Mutating a minibinder against Salmonella YchJ

A tryptophan set among phenylalanines marks a hydrophobic pocket on our target, the UPF0225 protein YchJ from Salmonella choleraesuis. We approach it with a helical minibinder of 67 residues. Every structure and binding outcome here is a computational prediction, not a measurement.

Target sequence: MSQPCPCGSADEYSLCCGRIVSGERVAPDPSHLMRSRYCAFVMKDADYLIKSWHPTCNAAAFRDDIIAGFANTRWLGLTIFEHTWSEAENTGYVSFIARFSEQGKTGAIIERSRFIKENGQWYYIDGTRPQLGRNDPCPCGSGKKFKKCCGQ

Starting binder: NKEEKLAIEVYKKARELGYSDKEIEEAVEEYKKRGYSSRDIYSMLLRAFKVIKKKNPQFLKYKVYNF

Modelled complex:
């Protein structure tokens, strides 16, 4: 029996992000890389997170901090609401909301993540706050204003 | 107010972990350049500080943006 991919694609994990995390498939765009990294947090796979981070970020230096963060976080879902990228310029951006629960309290990570393609592979670099109006409909689809939903 | 309360808690916890006030001030300014409000930054830092056990100089720069 298989499980749905945590990334929200409706596919089985083993046929979706699992193939990217295992190295069987190269992420074809920044969205697939970002989704695979979300799944790596769900699956507590620090080695994949480090490997998919651009080498100049030296993610190996904080491996223990990545691992320490796994224990208290339950991931509740991922919503991607922007994906723009240029194969010609080897750059791309993914804006998302990743919802979580810690110690019975819900929260969200909200980021516009930047990606660079090198040697045929996409890598995560860093991020900024995506431009979301406080009174805009929340991208998660709840029907609530952002400030009263994921932007709390 | 709530932002001041968060800031006090951030600096207190950061000192326990071995960060200087200057290091935290610099991280806060960097995150502001990335579009985050002070309140959001302090909330993110407190969340991160609950799980780390010791100072890591690069942690403040990258950890918050982990996807």

At the start, the binder's terminal Phe67 lies in that pocket, against target residues including Trp75, Phe41 and Phe96. Binder Arg34, Tyr36 and Asp40 gather around target Thr128 and Arg129, while binder Arg47 pairs with target Glu102. Each mutant is compared with the parent sequence, meaning the best design so far, and all mutations are in the binder.

Following p.Gln58Glu and p.Tyr62Phe in helix 4, the binder is predicted to bind about as strongly as before. Glu58 settles against target Phe62, which the glutamine only grazes. Without its hydroxyl, the ring at binder position 62 leaves target Cys57 and lies among Trp53, Ala59, Phe62 and Ile66. These nonpolar surroundings suit phenylalanine, yet bring no clear benefit, and the parent stays.

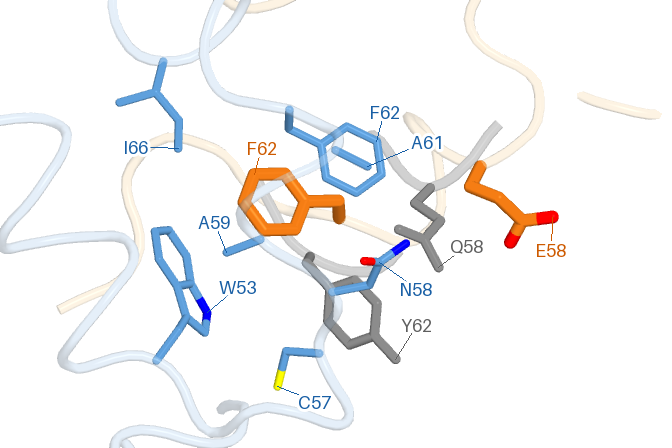
The mutations p.Tyr62Phe and p.Gln58Glu, with old side chains gray, new ones orange, and target residues including Trp53, Phe62 and Ile66 blue. Only one of the repeated predictions is pictured each time, with dashes for its possible hydrogen bonds; only those that persist from model to model count as bonds in the text.

Against the parent sequence, the mutant with p.Asn56Arg, p.Lys63Trp and p.Phe67Asp likely loses on binding. It docks differently: loop position 56 trades hydrogen bonds with target Ala61 and Asp65 for a salt bridge with Asp126, and binder Trp63 finds little to hold. Asp67 sits outside the pocket, making a backbone hydrogen bond with target Gln152. The cost of burying a carboxylate among aromatic rings may contribute.

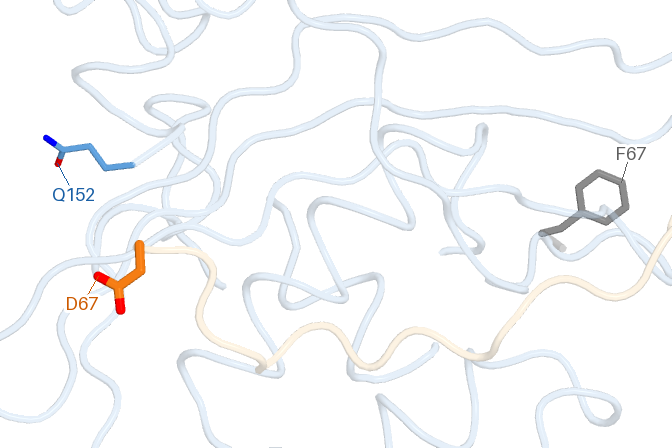
The p.Phe67Asp site beside target Gln152, with the old binder laid onto the new pose.

From what the model says, combining p.Asn56Phe, p.Lys63Tyr and p.Asn66Lys likely diminishes binding. In the parent, Asn56 hydrogen bonds to target Asp65, Asn66 touches target Arg37 and Phe41, and Lys63 has no stable partner. Phenylalanine cannot replace an amide's hydrogen bonds, but the mutant cannot be placed reliably, so that explanation is tentative.

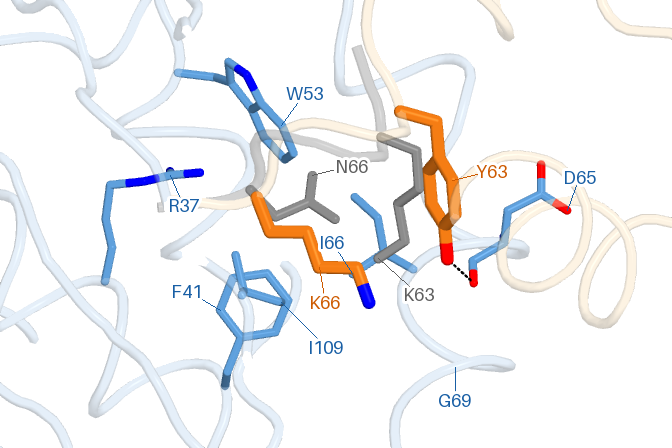
The p.Asn66Lys and p.Lys63Tyr sites with target Arg37, Phe41, Trp53 and Asp65.

Carrying p.Lys63Arg and p.Phe67Tyr, the binder probably binds no differently from the parent sequence. Tyr67 keeps most of the pocket contacts, suggesting there is room for a hydroxyl. Arg63 reaches target Trp53, Phe62 and Ile66 but also approaches the like-charged Arg37, and binder Tyr62 loses its packing. Gains and losses may cancel, and neither mutation is kept.

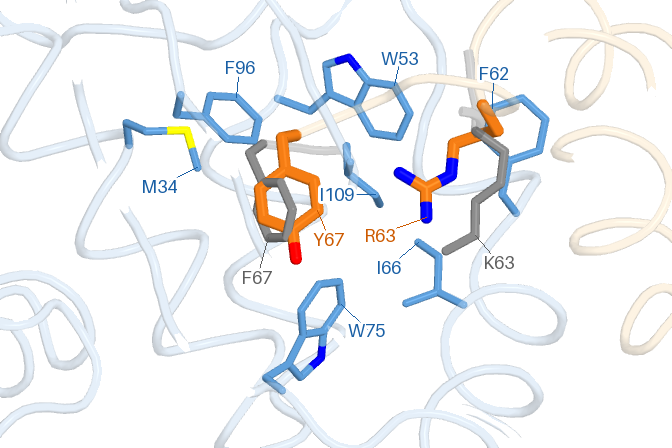
The p.Phe67Tyr and p.Lys63Arg sites with target Trp53, Phe62, Trp75 and Phe96.

Following p.Arg34Lys and p.Met44Tyr, the binder is expected to bind more weakly. Lys34 in helix 2 preserves the arginine's contact with target Thr128 and its backbone hydrogen bond with Arg129. Position 44 in helix 3 has no lasting contact either way. Binder Arg47 and Val51 lose some packing, but the mutated positions' own contacts do not explain the decline.

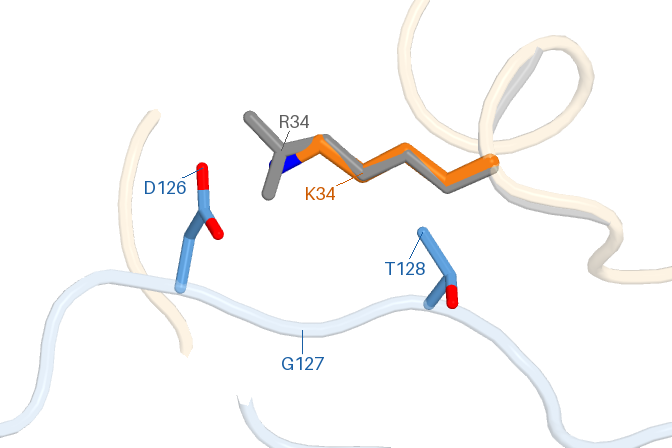
The p.Arg34Lys site with target Asp126, Gly127 and Thr128.

Against the parent sequence, the combination of p.Arg47His, p.Val51Gln and p.Phe67Trp likely loses on binding. The parent's Arg47 extends from helix 3 across target Phe100 to Glu102, and its Val51 rests on target Gly69. A shorter, mostly neutral histidine would struggle to keep that salt bridge. With no dependable structure for the mutant, however, its effect cannot be separated from those of a polar Gln51 and a bulkier Trp67.

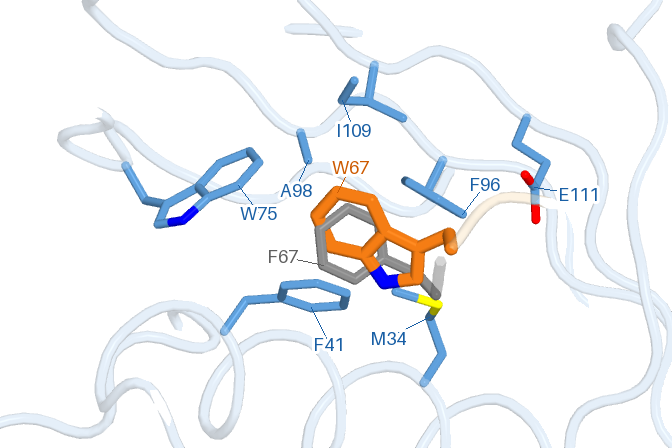
The p.Phe67Trp site with target Phe41, Trp75, Phe96 and Ile109.

The model suggests that p.Tyr36Phe, p.Arg47Lys and p.Tyr65Leu together greatly diminish binding. They remove the loop hydroxyl that bonds to the backbone of target Thr128, shorten the side chain paired with target Glu102, and take away the ring lying on target Gly127. Disturbing several anchors at once could account for the loss, although the mutant's placement is too uncertain to show new contacts.

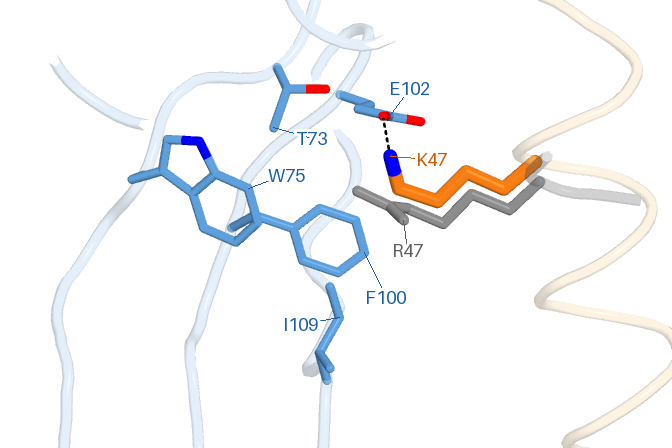
The p.Arg47Lys site with target Thr73, Phe100 and Glu102.

Carrying p.Tyr11Leu and p.Arg34Lys, the mutant is probably a weaker binder than the parent sequence. Position 11 in helix 1 makes no consistent contact before or after, and Lys34 again keeps its hold on target Thr128 and Arg129. Seeing p.Arg34Lys in another weakened mutant suggests that arginine is preferred, but it is not tested alone and its contacts give no reason.

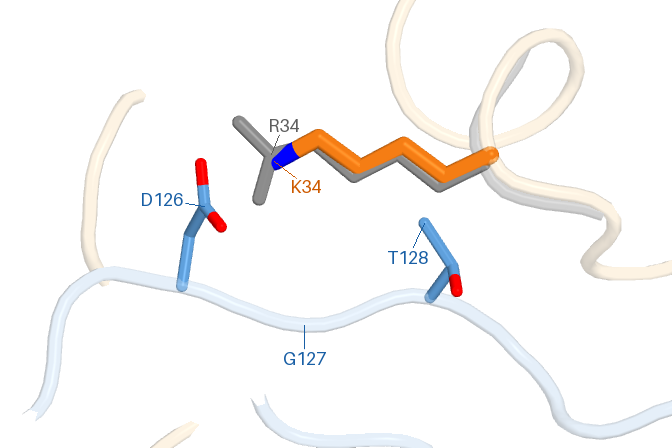
The p.Arg34Lys site alongside target Asp126 to Thr128.

Following p.Tyr65Val and p.Phe67Trp, predicted binding is about as strong as before. Trp67 occupies the pocket, with backbone hydrogen bonds to target Arg37, Glu111 and Tyr124. Val65 gives up target Gly127 and only brushes Glu111. The pocket thus seems to accept different aromatic rings, while position 65 can apparently do without one. The parent is unchanged.

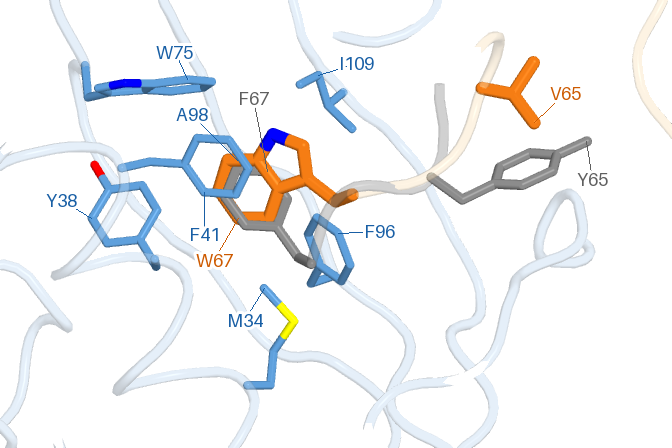
The p.Phe67Trp and p.Tyr65Val sites with target Tyr38, Phe41, Trp75 and Phe96.

Against the parent sequence, the pair p.Ser43Lys and p.Tyr65Lys likely wins on binding by a slight margin. Where Ser43 has no regular partner, the longer lysine reaches from helix 3 to hydrogen bond with the backbone of target Gln152. Lys65 exchanges packing on target Gly127 for glancing contacts around Glu111 and Asp126, an acidic neighborhood that may suit its charge. Both mutations enter the parent sequence.

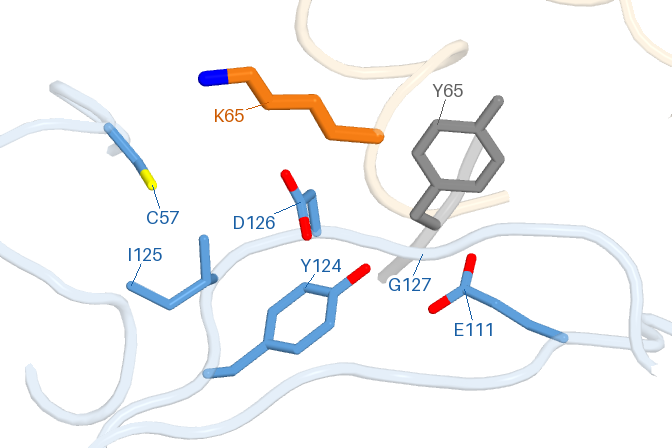
The p.Tyr65Lys site with target Glu111, Tyr124, Asp126 and Gly127.

According to the model, p.Lys50Asn with p.Tyr62Ala likely diminishes binding. Binder position 50 only skims target Asn72 and Gln103 in either form. Ala62 still touches target Phe62, but a methyl group covers far less surface than a ring, which is a plausible source of the loss.

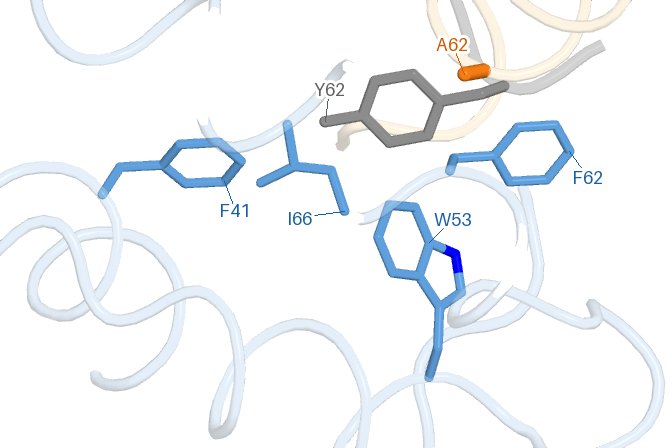
The p.Tyr62Ala site with target Phe41, Trp53, Phe62 and Ile66.

Carrying p.Val51Thr and p.Asn66Tyr, the binder is probably on a par with the parent sequence. Thr51, similar in size to valine, keeps target Gly69 and adds Ala68. Binder position 66 moves from target Trp53 and Tyr124 to Phe41 and Ile66. Hydrogen bonds appear at binder Gln58 and Lys63 but are lost at Lys43 and Asn56, perhaps an even trade. The parent stays.

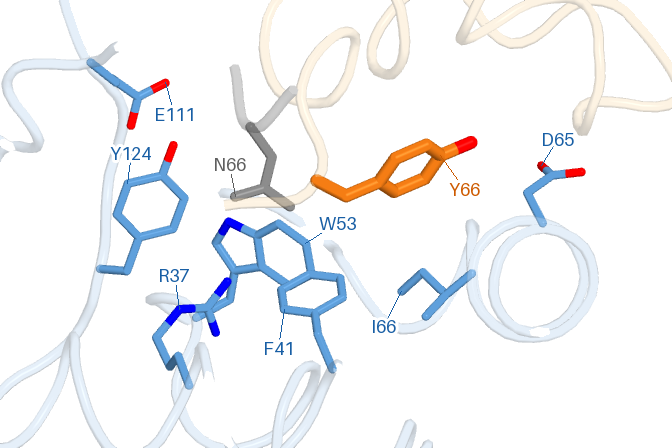
The p.Asn66Tyr site with target Phe41, Trp53, Ile66 and Tyr124.

Following p.Gln58Glu and p.Tyr62Phe on the current parent, the binder is predicted to bind far more strongly. Position 58 rests on target Phe62 before and after. Binder Tyr62 touches only that same residue, whereas its replacement also engages target Trp53, Cys57 and Ala59, probably fitting this nonpolar patch better. Farther away, binder Arg34 gains a salt bridge with target Asp126 and a hydrogen bond to the Gly127 backbone. Both mutations are carried forward. The same pair makes no clear difference before Lys43 and Lys65 are present, so a neutral result can be worth retesting once the background changes.

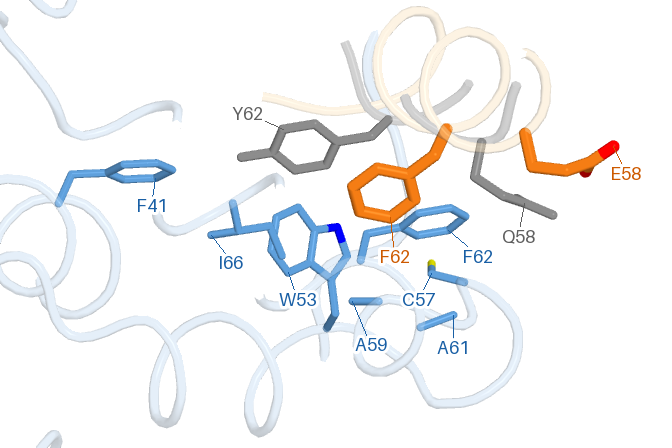
The p.Tyr62Phe and p.Gln58Glu sites with target Trp53, Cys57, Ala59 and Phe62.

Against the parent sequence, the set p.Asp40Glu, p.Ala48Leu and p.Ile52Val likely wins on binding. In this parent, Asp40 no longer holds target Arg129, and glutamate, longer by a methylene, restores the salt bridge. Val52 finds target Ala68 where the isoleucine has no firm contact, while position 48 stays unengaged. The added reach is an appealing explanation, though the mutations are not separated. All three join the parent sequence.

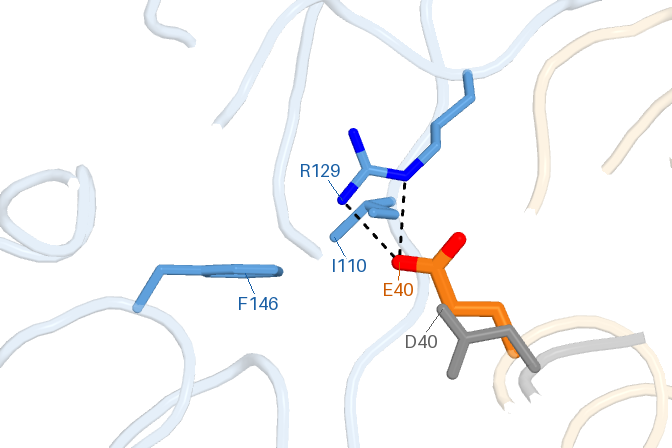
The p.Asp40Glu site with target Ile110, Arg129 and Phe146.

From what the model says, p.Glu40Lys with p.Phe59Leu likely diminishes binding sharply. Lys40 puts a positive charge beside target Arg129 in place of the salt bridge. The binder shifts, and its Arg34 loses the bonds to target Asp126 and Gly127. Leu59 still touches target Phe62 and Asp65, so repulsion is the readier explanation, but the missing ring may also matter.

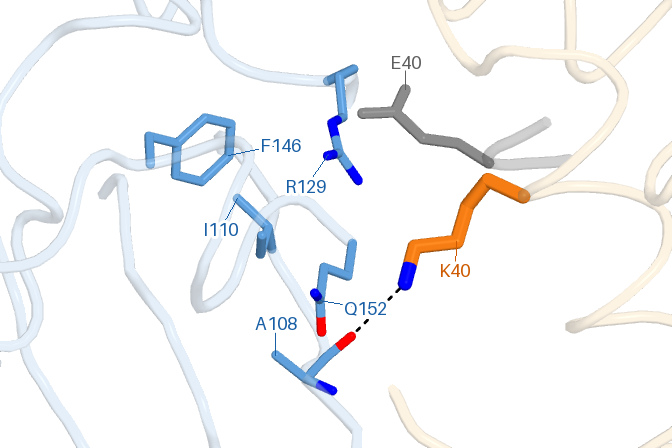
The p.Glu40Lys site with target Ala108, Ile110 and Arg129.

Carrying p.Asn56His and p.Phe59His, the mutant is probably a far weaker binder than the parent sequence. Position 56 drops its hydrogen bond with target Asp65 and moves onto target Phe62. His59 now bonds to that aspartate, yet the binder slips and its Arg34 again loses target Asp126. A replacement hydrogen bond may not make up for altered geometry and a more polar ring.

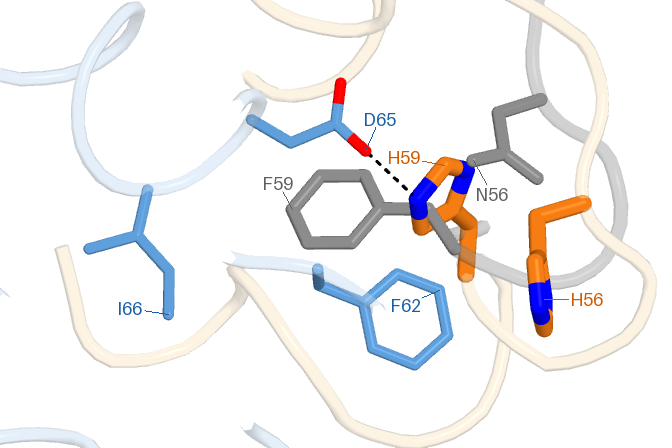
The p.Phe59His and p.Asn56His sites with target Phe62, Asp65 and Ile66.

Following p.Gly35Asp, p.Glu40Tyr and p.Phe59Tyr, computed binding is about the same as before. Loop position 35 remains at the fringe of target Arg129, and Tyr59 preserves the packing against target Phe62 and Asp65. Tyr40 gives up the salt bridge but lies against target Ile110 and bonds to its backbone, which may compensate. These mutations are not kept.

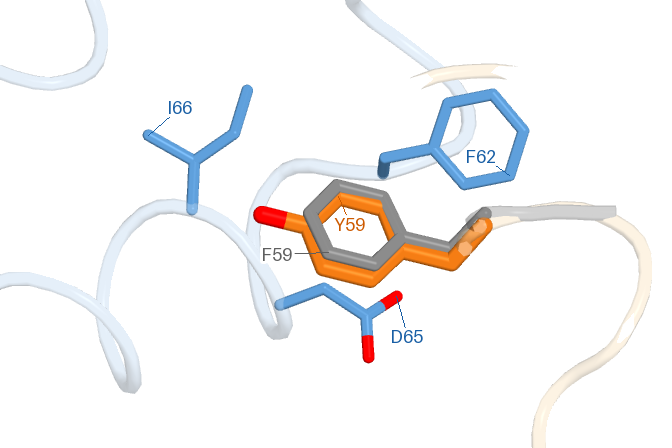
The p.Phe59Tyr site with target Phe62, Asp65 and Ile66.

The best design overall carries p.Asp40Glu, p.Ser43Lys, p.Ala48Leu, p.Ile52Val, p.Gln58Glu, p.Tyr62Phe and p.Tyr65Lys. Its interface is modelled with confidence, and it is predicted to bind far better than the starting binder.

Final sequence: NKEEKLAIEVYKKARELGYSDKEIEEAVEEYKKRGYSSREIYKMLLRLFKVVKKKNPEFLKFKVKNF

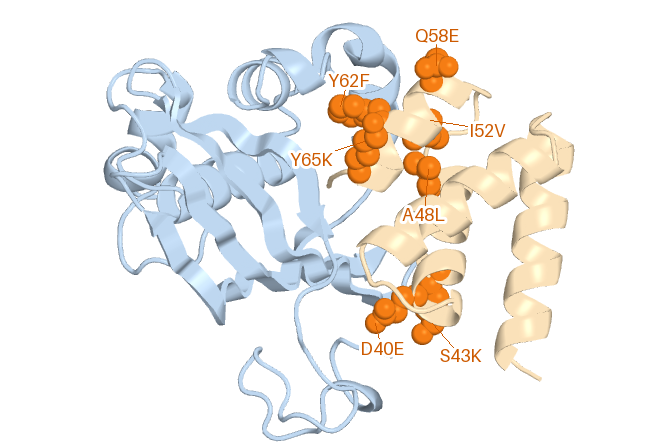
The final complex, with the target pale blue, the binder pale orange and the side chains that differ from the start as orange spheres.

Against YchJ, the predictions favor aromatic side chains near the binder's C-terminus. Position 67 fills the pocket around target Trp75 with phenylalanine, and tyrosine or tryptophan can be tolerated. Phenylalanine at position 62 covers the patch around target Trp53, with a benefit seen alongside Glu58 once Lys43 and Lys65 are in place. Position 59 suits phenylalanine or tyrosine against target Phe62.

Around those rings, the predictions favor matched polar partners: binder Arg34 for target Asp126, binder Arg47 for target Glu102, and binder Asn56 for target Asp65, with binder Tyr36 and Lys43 bonding to the target's backbone. Position 40 suits glutamate facing target Arg129, though tyrosine appears workable. They disfavor lysine at 34 or 40, alanine at 62, aspartate at 67, leucine or histidine at 59, and the replacements tried for Arg47 and Asn56. Each of these preferences is inferred from mutations made in combination.